User: Which surface of the target does this nanobody cover? The target is a peptidase A2 domain-containing protein from Sinorhizobium.

Target sequence: MSKEILMPKTLTLTRESDRDTIYIPIHVFDVGYTKSGELAAELDTGNDHTCIRQNVFDAIGLVADGRMIQVNGVTGGAAGRTARISIGIETANGHKIKISNHEVVVLPTMTCNVLFGRDMLEFFDVAITRGGTTVLTFD

Starting nanobody: QVQLQESGGGLVQPGGSLRLSCAASGSISRILAMGWYRQPPGKQREWVATINSQGTPYYADSVKGRFAISRDNAKNTVYLQMNDLKPEDTAVYYCNAIGYKDSSWGQGTQVTVSS

Predicted complex (target, then binder):
Amino acid sequence: MSKEILMPKTLTLTRESDRDTIYIPIHVFDVGYTKSGELAAELDTGNDHTCIRQNVFDAIGLVADGRMIQVNGVTGGAAGRTARISIGIETANGHKIKISNHEVVVLPTMTCNVLFGRDMLEFFDVAITRGGTTVLTFD
Amino acid sequence: QVQLQESGGGLVQPGGSLRLSCAASGSISRILAMGWYRQPPGKQREWVATINSQGTPYYADSVKGRFAISRDNAKNTVYLQMNDLKPEDTAVYYCNAIGYKDSSWGQGTQVTVSS
């Protein structure tokens, strides 16, 4: 009887400069997996919420039907609506990691399509190494 | 990196029709969706319609049944057919393309519905 070799599920990301944005390829799904979109999410350790711009959410055909919340900032914050979605990430080995029924905040304006916040980062070990390499590891 | 060029705006009487066009060029290989937003006088920009890469259209409630979005993949162009136009449809209409990392916007085309 052979044992399956357990290997960590990893995603290695590269960028040209250590000052460039770290982008994580994601798939976004409705909770029923009938609608989807492929996007690059900006890694943001400074944000406790994963956020999606409203126009991106609309373009995938997703509906934000959750509660209104105030996301606070220096000037008083912005109002957003929560939504439940599933987020898929494909590893270098072809494994597909899905984080199902995850709460995100849909914001009317953002500088990017998706912010990948600490709510999502807590599922990974994250190593950012000089020379343009970032590794996300799942257990 | 994606350039968008709108055309087709103008002045039309209530009940009339217009067709807007938006041609995309540049780095178009990873466009998730294209669509239209509008900014009425004195109001914030609002979503109108979107068509995704599979050709599925989505509409704001205020335009359902009156507007139709379509695309021509050979020309990398999306269209907004606007029928039964009302004064409240008066706005600058902006084309939007949603790419992999970020979004691109056109410069806008004026639609005025007035007698």
């Amino acid at each position: 009887m052979s044992k399956e070799i357990l290997m960590p599920k990893t995603l290695t990301l590269t960028r040209e400069s250590d000052r460039d944005t770290i982008y994580i390829p994601i798939h976004v799904f409705d909770v029923g997996y009938t609608k989807s979109g492929e996007l690059a999410a900006e890694l943001d350790t400074g944000n406790d919420h994963t956020c999606i711009r409203q126009n991106v959410f609309d373009a995938i055909g997703l509906v934000a039907d959750g509660r209104m919340i105030q996301v606070n900032g220096v000037t008083g914050g912005a109002a957003g609506r929560t939504a439940r979605i599933s987020i898929g990430i494909e590893t270098a080995n072809g494994h597909k990691i899905k984080i199902s029924n995850h709460e995100v905040v849909v914001l009317p304006t953002m500088t990017c399509n998706v912010l990948f916040g600490r709510d999502m980062l807590e599922f990974f070990d994250v190593a950012i190494t000089r020379g343009g390499t970032t590794v996300l590891t799942f257990d | 990196q994606v350039q968008l060029q709108e055309s087709g705006g103008g002045l039309v009487q209530p009940g009339g029709s217009l067709r807007l066009s938006c041609a995309a060029s540049g780095s178009i290989s990873r466009i998730l969706a294209m669509g239209w937003y509008r900014q009425p006088p004195g109001k914030q920009r609002e979503w109108v319609a979107t068509i995704n890469s599979q050709g599925t259209p989505y509409y704001a409630d205020s335009v359902k049944g009156r507007f139709a979005i379509s695309r021509d993949n050979a020309k990398n162009t999306v269209y907004l057919q606007m029928n039964d136009l009302k004064p409240e449809d008066t706005a600058v209409y902006y084309c939007n393309a949603i790419g992999y990392k970020d979004s691109s916007w056109g410069q806008g085309t004026q639609v005025t519905v007035s007698s």

Expert: It covers a short helix, neighbouring strands and nearby loops. All structures and outcomes here come from computation, not measurement. Numbering is sequential along each chain, with no antibody scheme, and edits are always to the binder.

User: In CDR3, Tyr100 lies against target Glu38, Leu39 and Ala40, pairing backbones with Ala40. Would p.Tyr100Val outcompete the starting design?

Expert: No, it is predicted to lose. The mutant has no reliably modelled position on the target, so contacts cannot explain why. The start remains the running best.

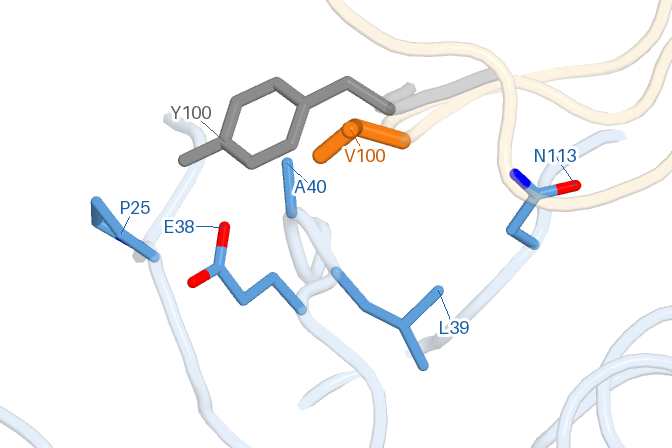
The p.Tyr100Val edit near target Glu38, Leu39 and Ala40, with the old side chain gray, the new one orange and target residues blue. Only one of the repeated predictions is pictured each time, with dashes for its possible hydrogen bonds; only those that persist from model to model count as bonds in the text.

User: Binder Lys101 touches target Tyr23 and Ala40, and its backbone hydrogen-bonds to Asn113. Is binding worse or better with p.Lys101Glu?

Expert: Worse, in the prediction, and no dependable binding arrangement emerges. Negative charge may be unwelcome here.

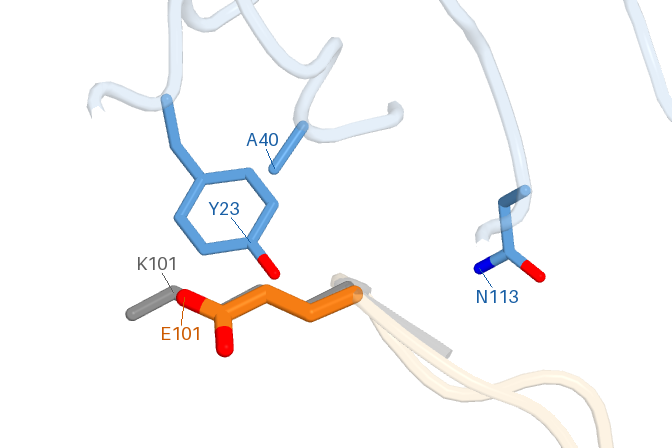
The p.Lys101Glu edit beside target Tyr23, Ala40 and Asn113.

User: Ser103, in CDR3, hydrogen-bonds to target Arg53. If we make p.Ser103Glu, do we lose affinity?

Expert: No, a large gain is predicted, making this the running best. Glu103 rests against target Arg53, forms a salt bridge with it and hydrogen-bonds to Asn55. Binder Lys101 also gains a backbone-to-backbone bond with target Asn113. Pairing a longer, acidic side chain with the arginine probably drives the gain.

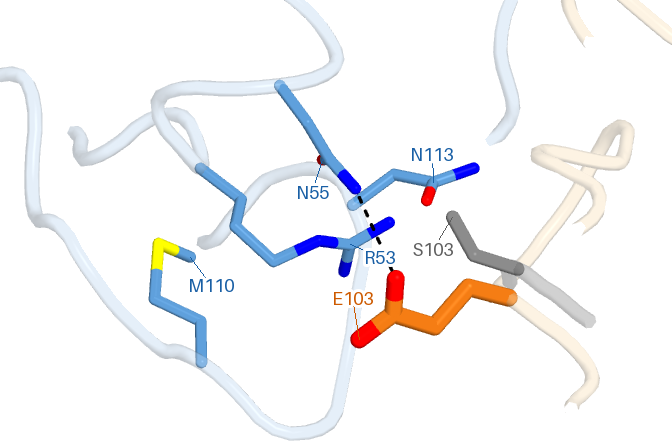
The p.Ser103Glu edit with target Arg53, Asn55 and Asn113.

User: Ile98, also in CDR3, sits against Asn55 and Val56 of the target helix. Does p.Ile98Leu give better affinity than the running best has?

Expert: No, far poorer predicted affinity. Leucine keeps target Asn55 but loses Val56, suggesting that isoleucine's branch, nearer the backbone, fits the helix better.

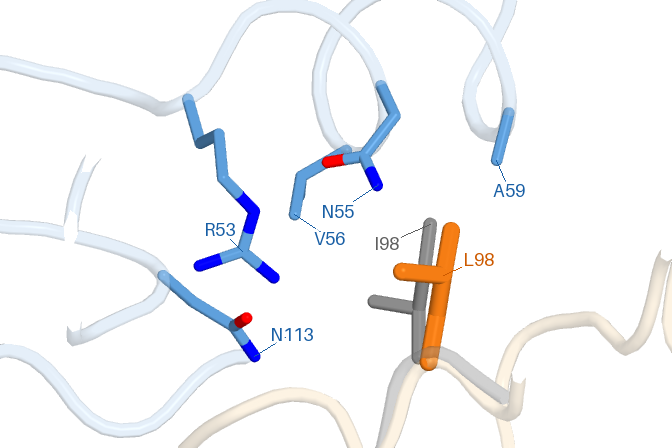
The p.Ile98Leu edit near target Asn55 and Val56.

User: Leu32, in CDR1, touches target Ala59 and Ile60, while binder Lys101 meets target Tyr23 and Asn113. Does p.Leu32Phe with p.Lys101Arg weaken or strengthen the association?

Expert: It is predicted to strengthen it, and both edits carry forward. Phe32 keeps the helix contacts and adds target Val28, Ser36, Gly37 and Leu39. Arg101 keeps Tyr23 but loses the Asn113 bond. Binder Tyr37 switches its hydrogen bond from target Asn55 to Asp58, which binder Trp47 and Thr50 now touch. The larger ring plausibly fills a mostly nonpolar patch, though this mutant cannot separate the edits.

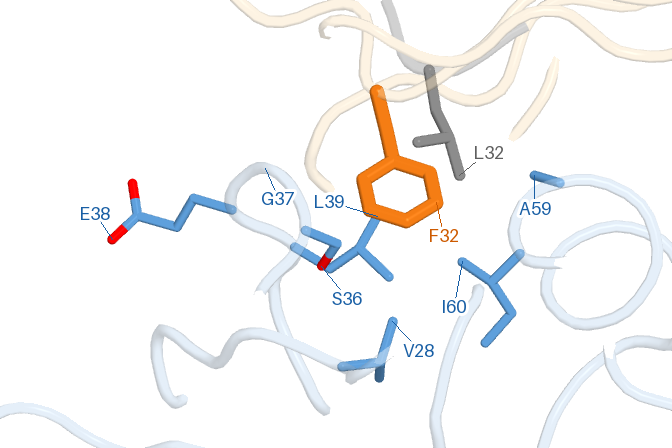
The p.Leu32Phe edit among target Val28, Leu39, Ala59 and Ile60.

User: Binder Tyr100 touches target Glu38, Leu39 and Ala40, with backbone bonds to Ala40 and Asn113. Does p.Tyr100Thr lose affinity?

Expert: Yes, predicted affinity is lost. Threonine keeps both bonds but stops packing against target Ala40. Like valine, it branches next to the backbone, which may be awkward here.

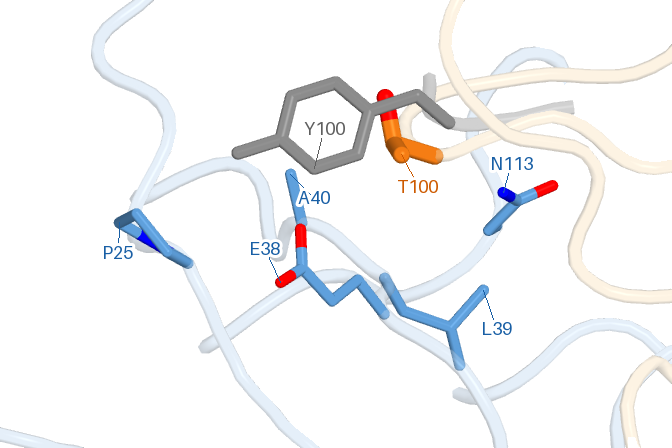
The p.Tyr100Thr edit beside target Glu38, Leu39 and Ala40.

User: Binder Phe32 spans the patch from target Val28 to the helix, and Ser53 in CDR2 grazes target Gly37. Would p.Phe32Ile with p.Ser53Thr outcompete the running best?

Expert: No, it is expected to lose. Ile32 retains only target Leu39, and Thr53 makes no lasting contact. Binder Arg30 loses its salt bridge to target Glu38; binder Tyr37 and Trp47 leave target Asp58, with Tyr37 returning to Asn55. Losing the ring's reach may be responsible, but either edit could contribute.

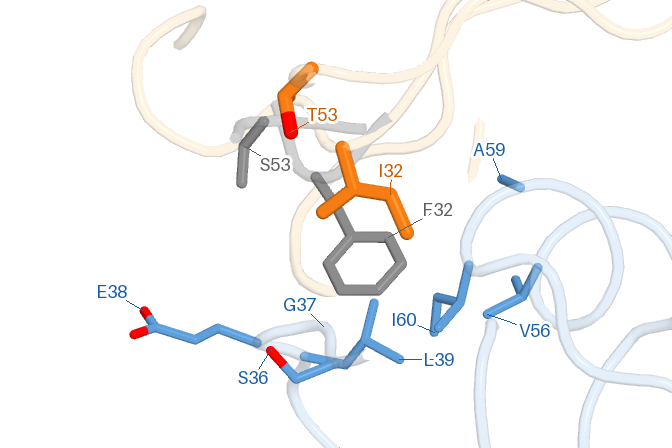
The p.Phe32Ile and p.Ser53Thr edits near target Gly37, Leu39 and Ile60.

User: Tyr58, in CDR2, hydrogen-bonds to target Asp30 and covers Ala59, Ile60 and Gly61, adjoining binder Phe32's patch. Is binding worse or better with p.Phe32Ala and p.Tyr58Arg?

Expert: Worse, as modelled. Ala32 only brushes target Leu39, Arg58 lies against target Asp58 instead, and binder Thr50 leaves that aspartate. Removing two rings probably sacrifices too much packing, though their shares are unknown.

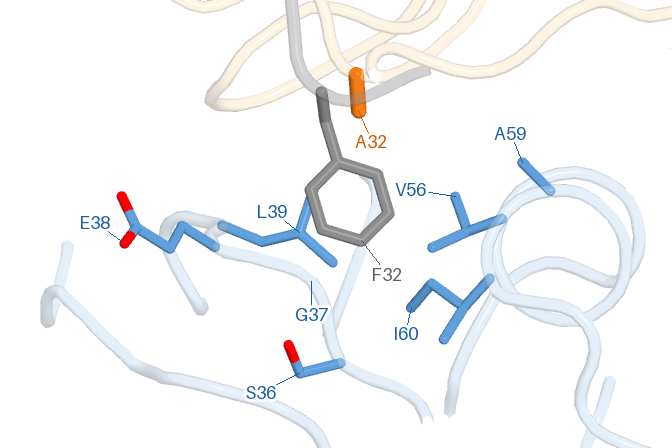
The p.Phe32Ala edit near target Leu39, Ala59 and Ile60.

User: Binder Tyr100 still lines the target strand from Glu38 to Ala40. If we make p.Tyr100His, do we lose affinity?

Expert: Yes, predicted affinity falls sharply. The backbone bonds survive, but histidine loses target Glu38, and binder Tyr37, Trp47 and Thr50 all lose target Asp58. That hints at a shift in how the nanobody sits.

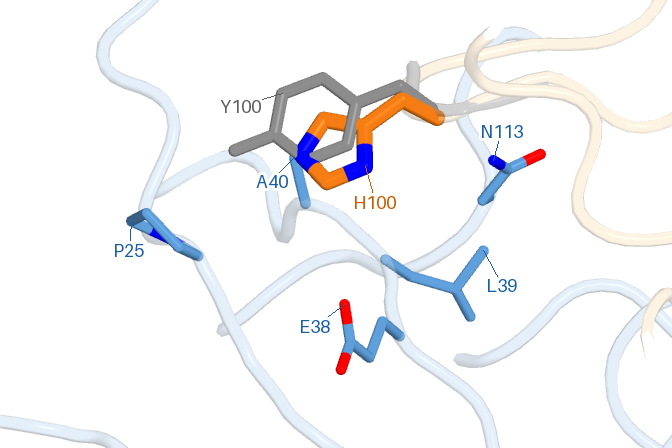
The p.Tyr100His edit with target Glu38, Leu39 and Ala40.

User: Thr50, in CDR2, touches target Asp58 and Ala59. Does p.Thr50Phe give better affinity than the running best has?

Expert: Yes, better predicted affinity, so this mutant becomes the running best. Phe50 keeps both contacts and adds target Asn55. Binder Tyr37 and Tyr58 gain packing against target Asn55 and Asp30 respectively, while binder Phe32 loses target Ala59. The broad ring likely covers the helix more fully.

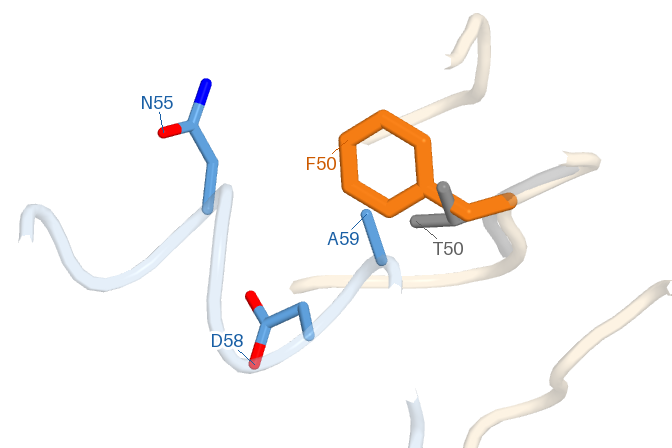
The p.Thr50Phe edit against target Asn55, Asp58 and Ala59.

User: Ala33, in CDR1, just reaches target Ala59, and binder Tyr100 has its usual strand contacts. Does p.Ala33Val with p.Tyr100Asn weaken or strengthen the association?

Expert: It greatly weakens the computed association. Val33 settles against target Ala59; Asn100 keeps its backbone bonds but packs only against target Leu39. Binder Arg101 gains a backbone bond to target Asn113, yet binder Arg30 loses its salt bridge and Phe32 loses target Val28 and Ser36. Either edit might be displacing CDR1.

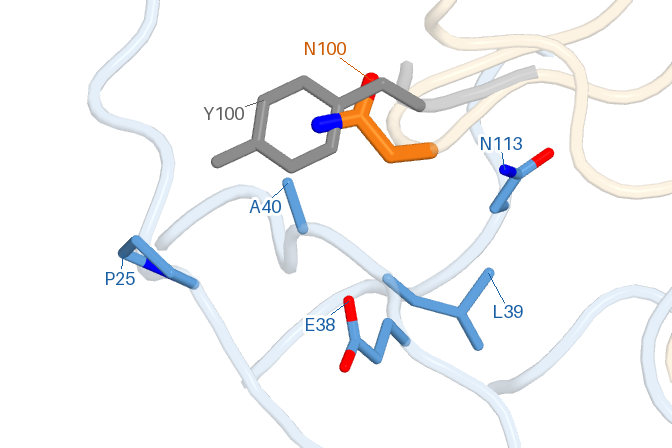
The p.Tyr100Asn edit near target Glu38, Leu39 and Ala40.

User: Does p.Tyr100Ala, which removes the ring lying along target Glu38 to Ala40, lose affinity?

Expert: No, predicted affinity is about preserved, though the running best keeps tyrosine. Alanine touches target Leu39 and retains backbone bonds to Ala40 and Asn113. The ring therefore seems dispensable, and the other replacements probably bring penalties of their own that the contacts do not fully explain.

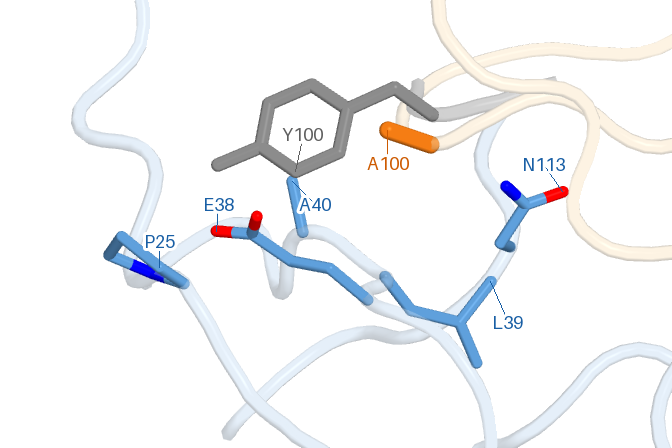
The p.Tyr100Ala edit beside target Leu39, Ala40 and Asn113.

User: Binder Arg101 leans on target Tyr23. Would p.Arg101Lys outcompete the running best?

Expert: Plausibly not; they look evenly matched in the predictions, and arginine stays. Lysine touches Tyr23 too, which suggests that binder Phe32 supplies the gain in the earlier paired edit.

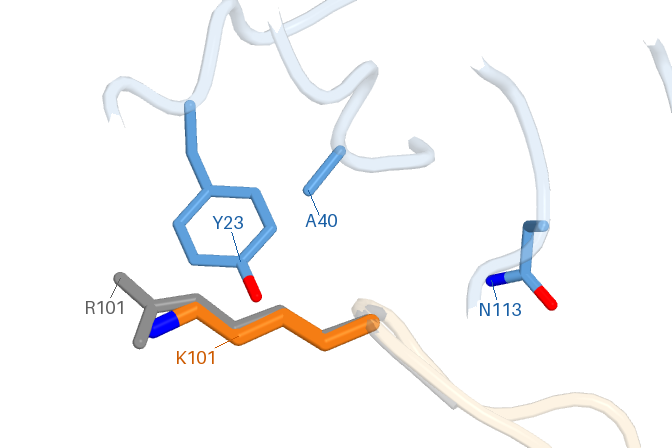
The p.Arg101Lys edit with target Tyr23, Ala40 and Asn113.

User: Binder Phe50 covers target Asn55, Asp58 and Ala59. Is binding worse or better with p.Phe50Met?

Expert: Far worse, by prediction. Methionine merely skims target Asn55 and Ala59, and binder Tyr58 stops packing against target Asp30. New contacts from binder Phe32 to target Val56 and binder Arg101 to target Asn113 do not compensate. A flexible chain apparently cannot replace the flat ring.

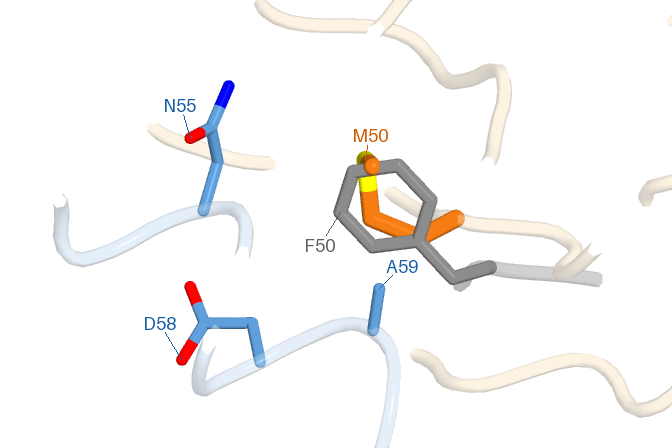
The p.Phe50Met edit near target Asn55, Asp58 and Ala59.

User: Binder Ile98 touches target Asn55 and Val56, and binder Arg101 touches target Tyr23. If we make p.Ile98Leu and p.Arg101Lys, do we lose affinity?

Expert: Yes, computed affinity drops steeply. Leu98 again misses target Val56, and binder Tyr58 loses packing against target Asp30, although Lys101 keeps Tyr23 and adds a backbone bond to target Asn113. Given the single mutants, leucine is the likely cause.

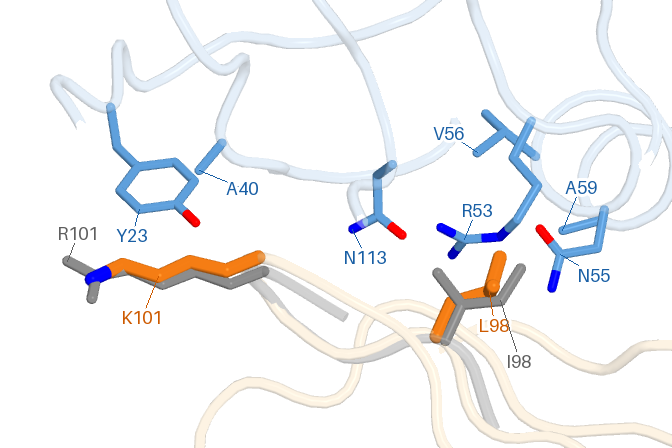
The p.Ile98Leu and p.Arg101Lys edits with target Tyr23, Asn55, Val56 and Asn113.

User: Binder Phe50 lies on the helix, and binder Tyr58 spans target Asp30 and Ala59 to Gly61. Does p.Phe50Thr with p.Tyr58Asn give better affinity than the running best has?

Expert: No, poorer expected affinity. Thr50 touches only target Ala59, Asn58 just hydrogen-bonds to that residue's backbone, and binder Tyr37 loses packing against target Asn55. Undoing Phe50 could account for this, so the effect of Asn58 is unclear.

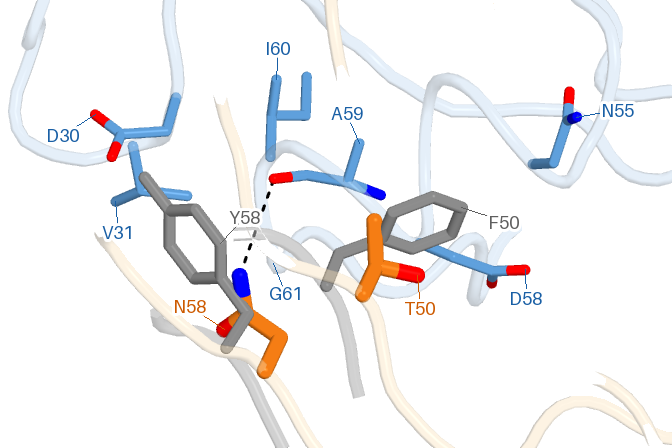
The p.Phe50Thr and p.Tyr58Asn edits near target Asp30, Asn55 and Ala59.

User: Binder Arg101 still rests on target Tyr23. Does p.Arg101Tyr weaken or strengthen the association?

Expert: Neither appreciably, in the prediction, so arginine stays. Tyrosine keeps target Tyr23 and adds Ala40, a contact that seems to bring little.

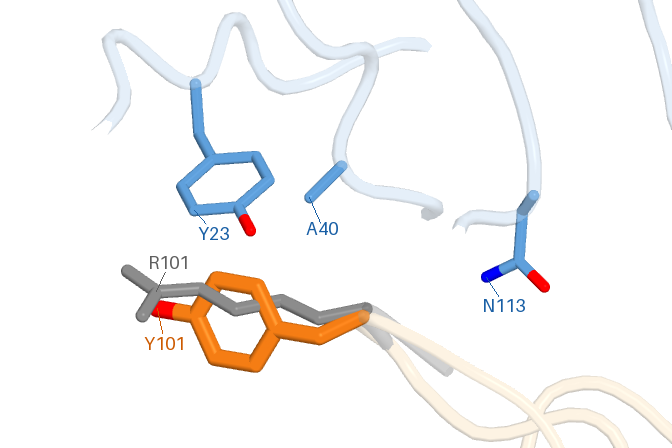
The p.Arg101Tyr edit beside target Tyr23 and Ala40.

User: Which design is best overall?

Expert: The one carrying p.Leu32Phe, p.Thr50Phe, p.Lys101Arg and p.Ser103Glu. It is predicted to bind far better than the start, with a confidently modelled interface.

Final sequence: QVQLQESGGGLVQPGGSLRLSCAASGSISRIFAMGWYRQPPGKQREWVAFINSQGTPYYADSVKGRFAISRDNAKNTVYLQMNDLKPEDTAVYYCNAIGYRDESWGQGTQVTVSS

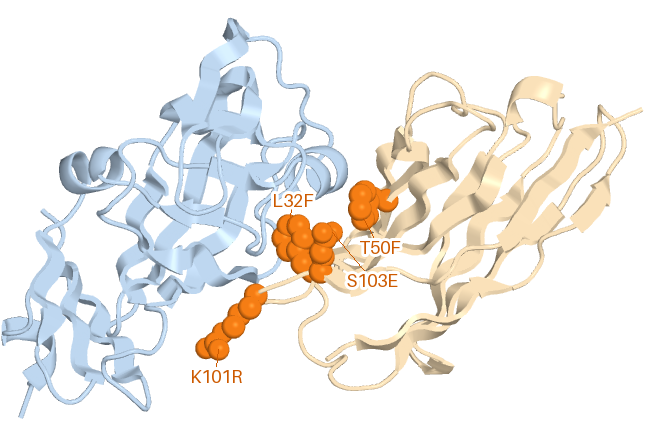
The final complex, with the target pale blue, the binder pale orange and side chains that differ from the start as orange spheres.

User: What does this target want from a binder?

Expert: The predictions favor glutamate at binder position 103 to pair with target Arg53, phenylalanine at 32 for the patch around target Val28, Leu39 and Ile60, and phenylalanine at 50 and isoleucine at 98 against the helix. Binder Tyr58 looks worth keeping, although it changes only in paired edits. Binder Arg30 adds a salt bridge to target Glu38, and framework Tyr37 and Trp47 meet target Asp58.

Binder position 100 bonds through its backbone and accepts tyrosine or alanine, while 101 accepts lysine, arginine or tyrosine. The predictions argue against leucine at 98, methionine at 50, glutamate at 101, and valine, threonine or histidine at 100. Asparagine at 100 and smaller side chains at 32 are also suspect, on the evidence of paired edits alone.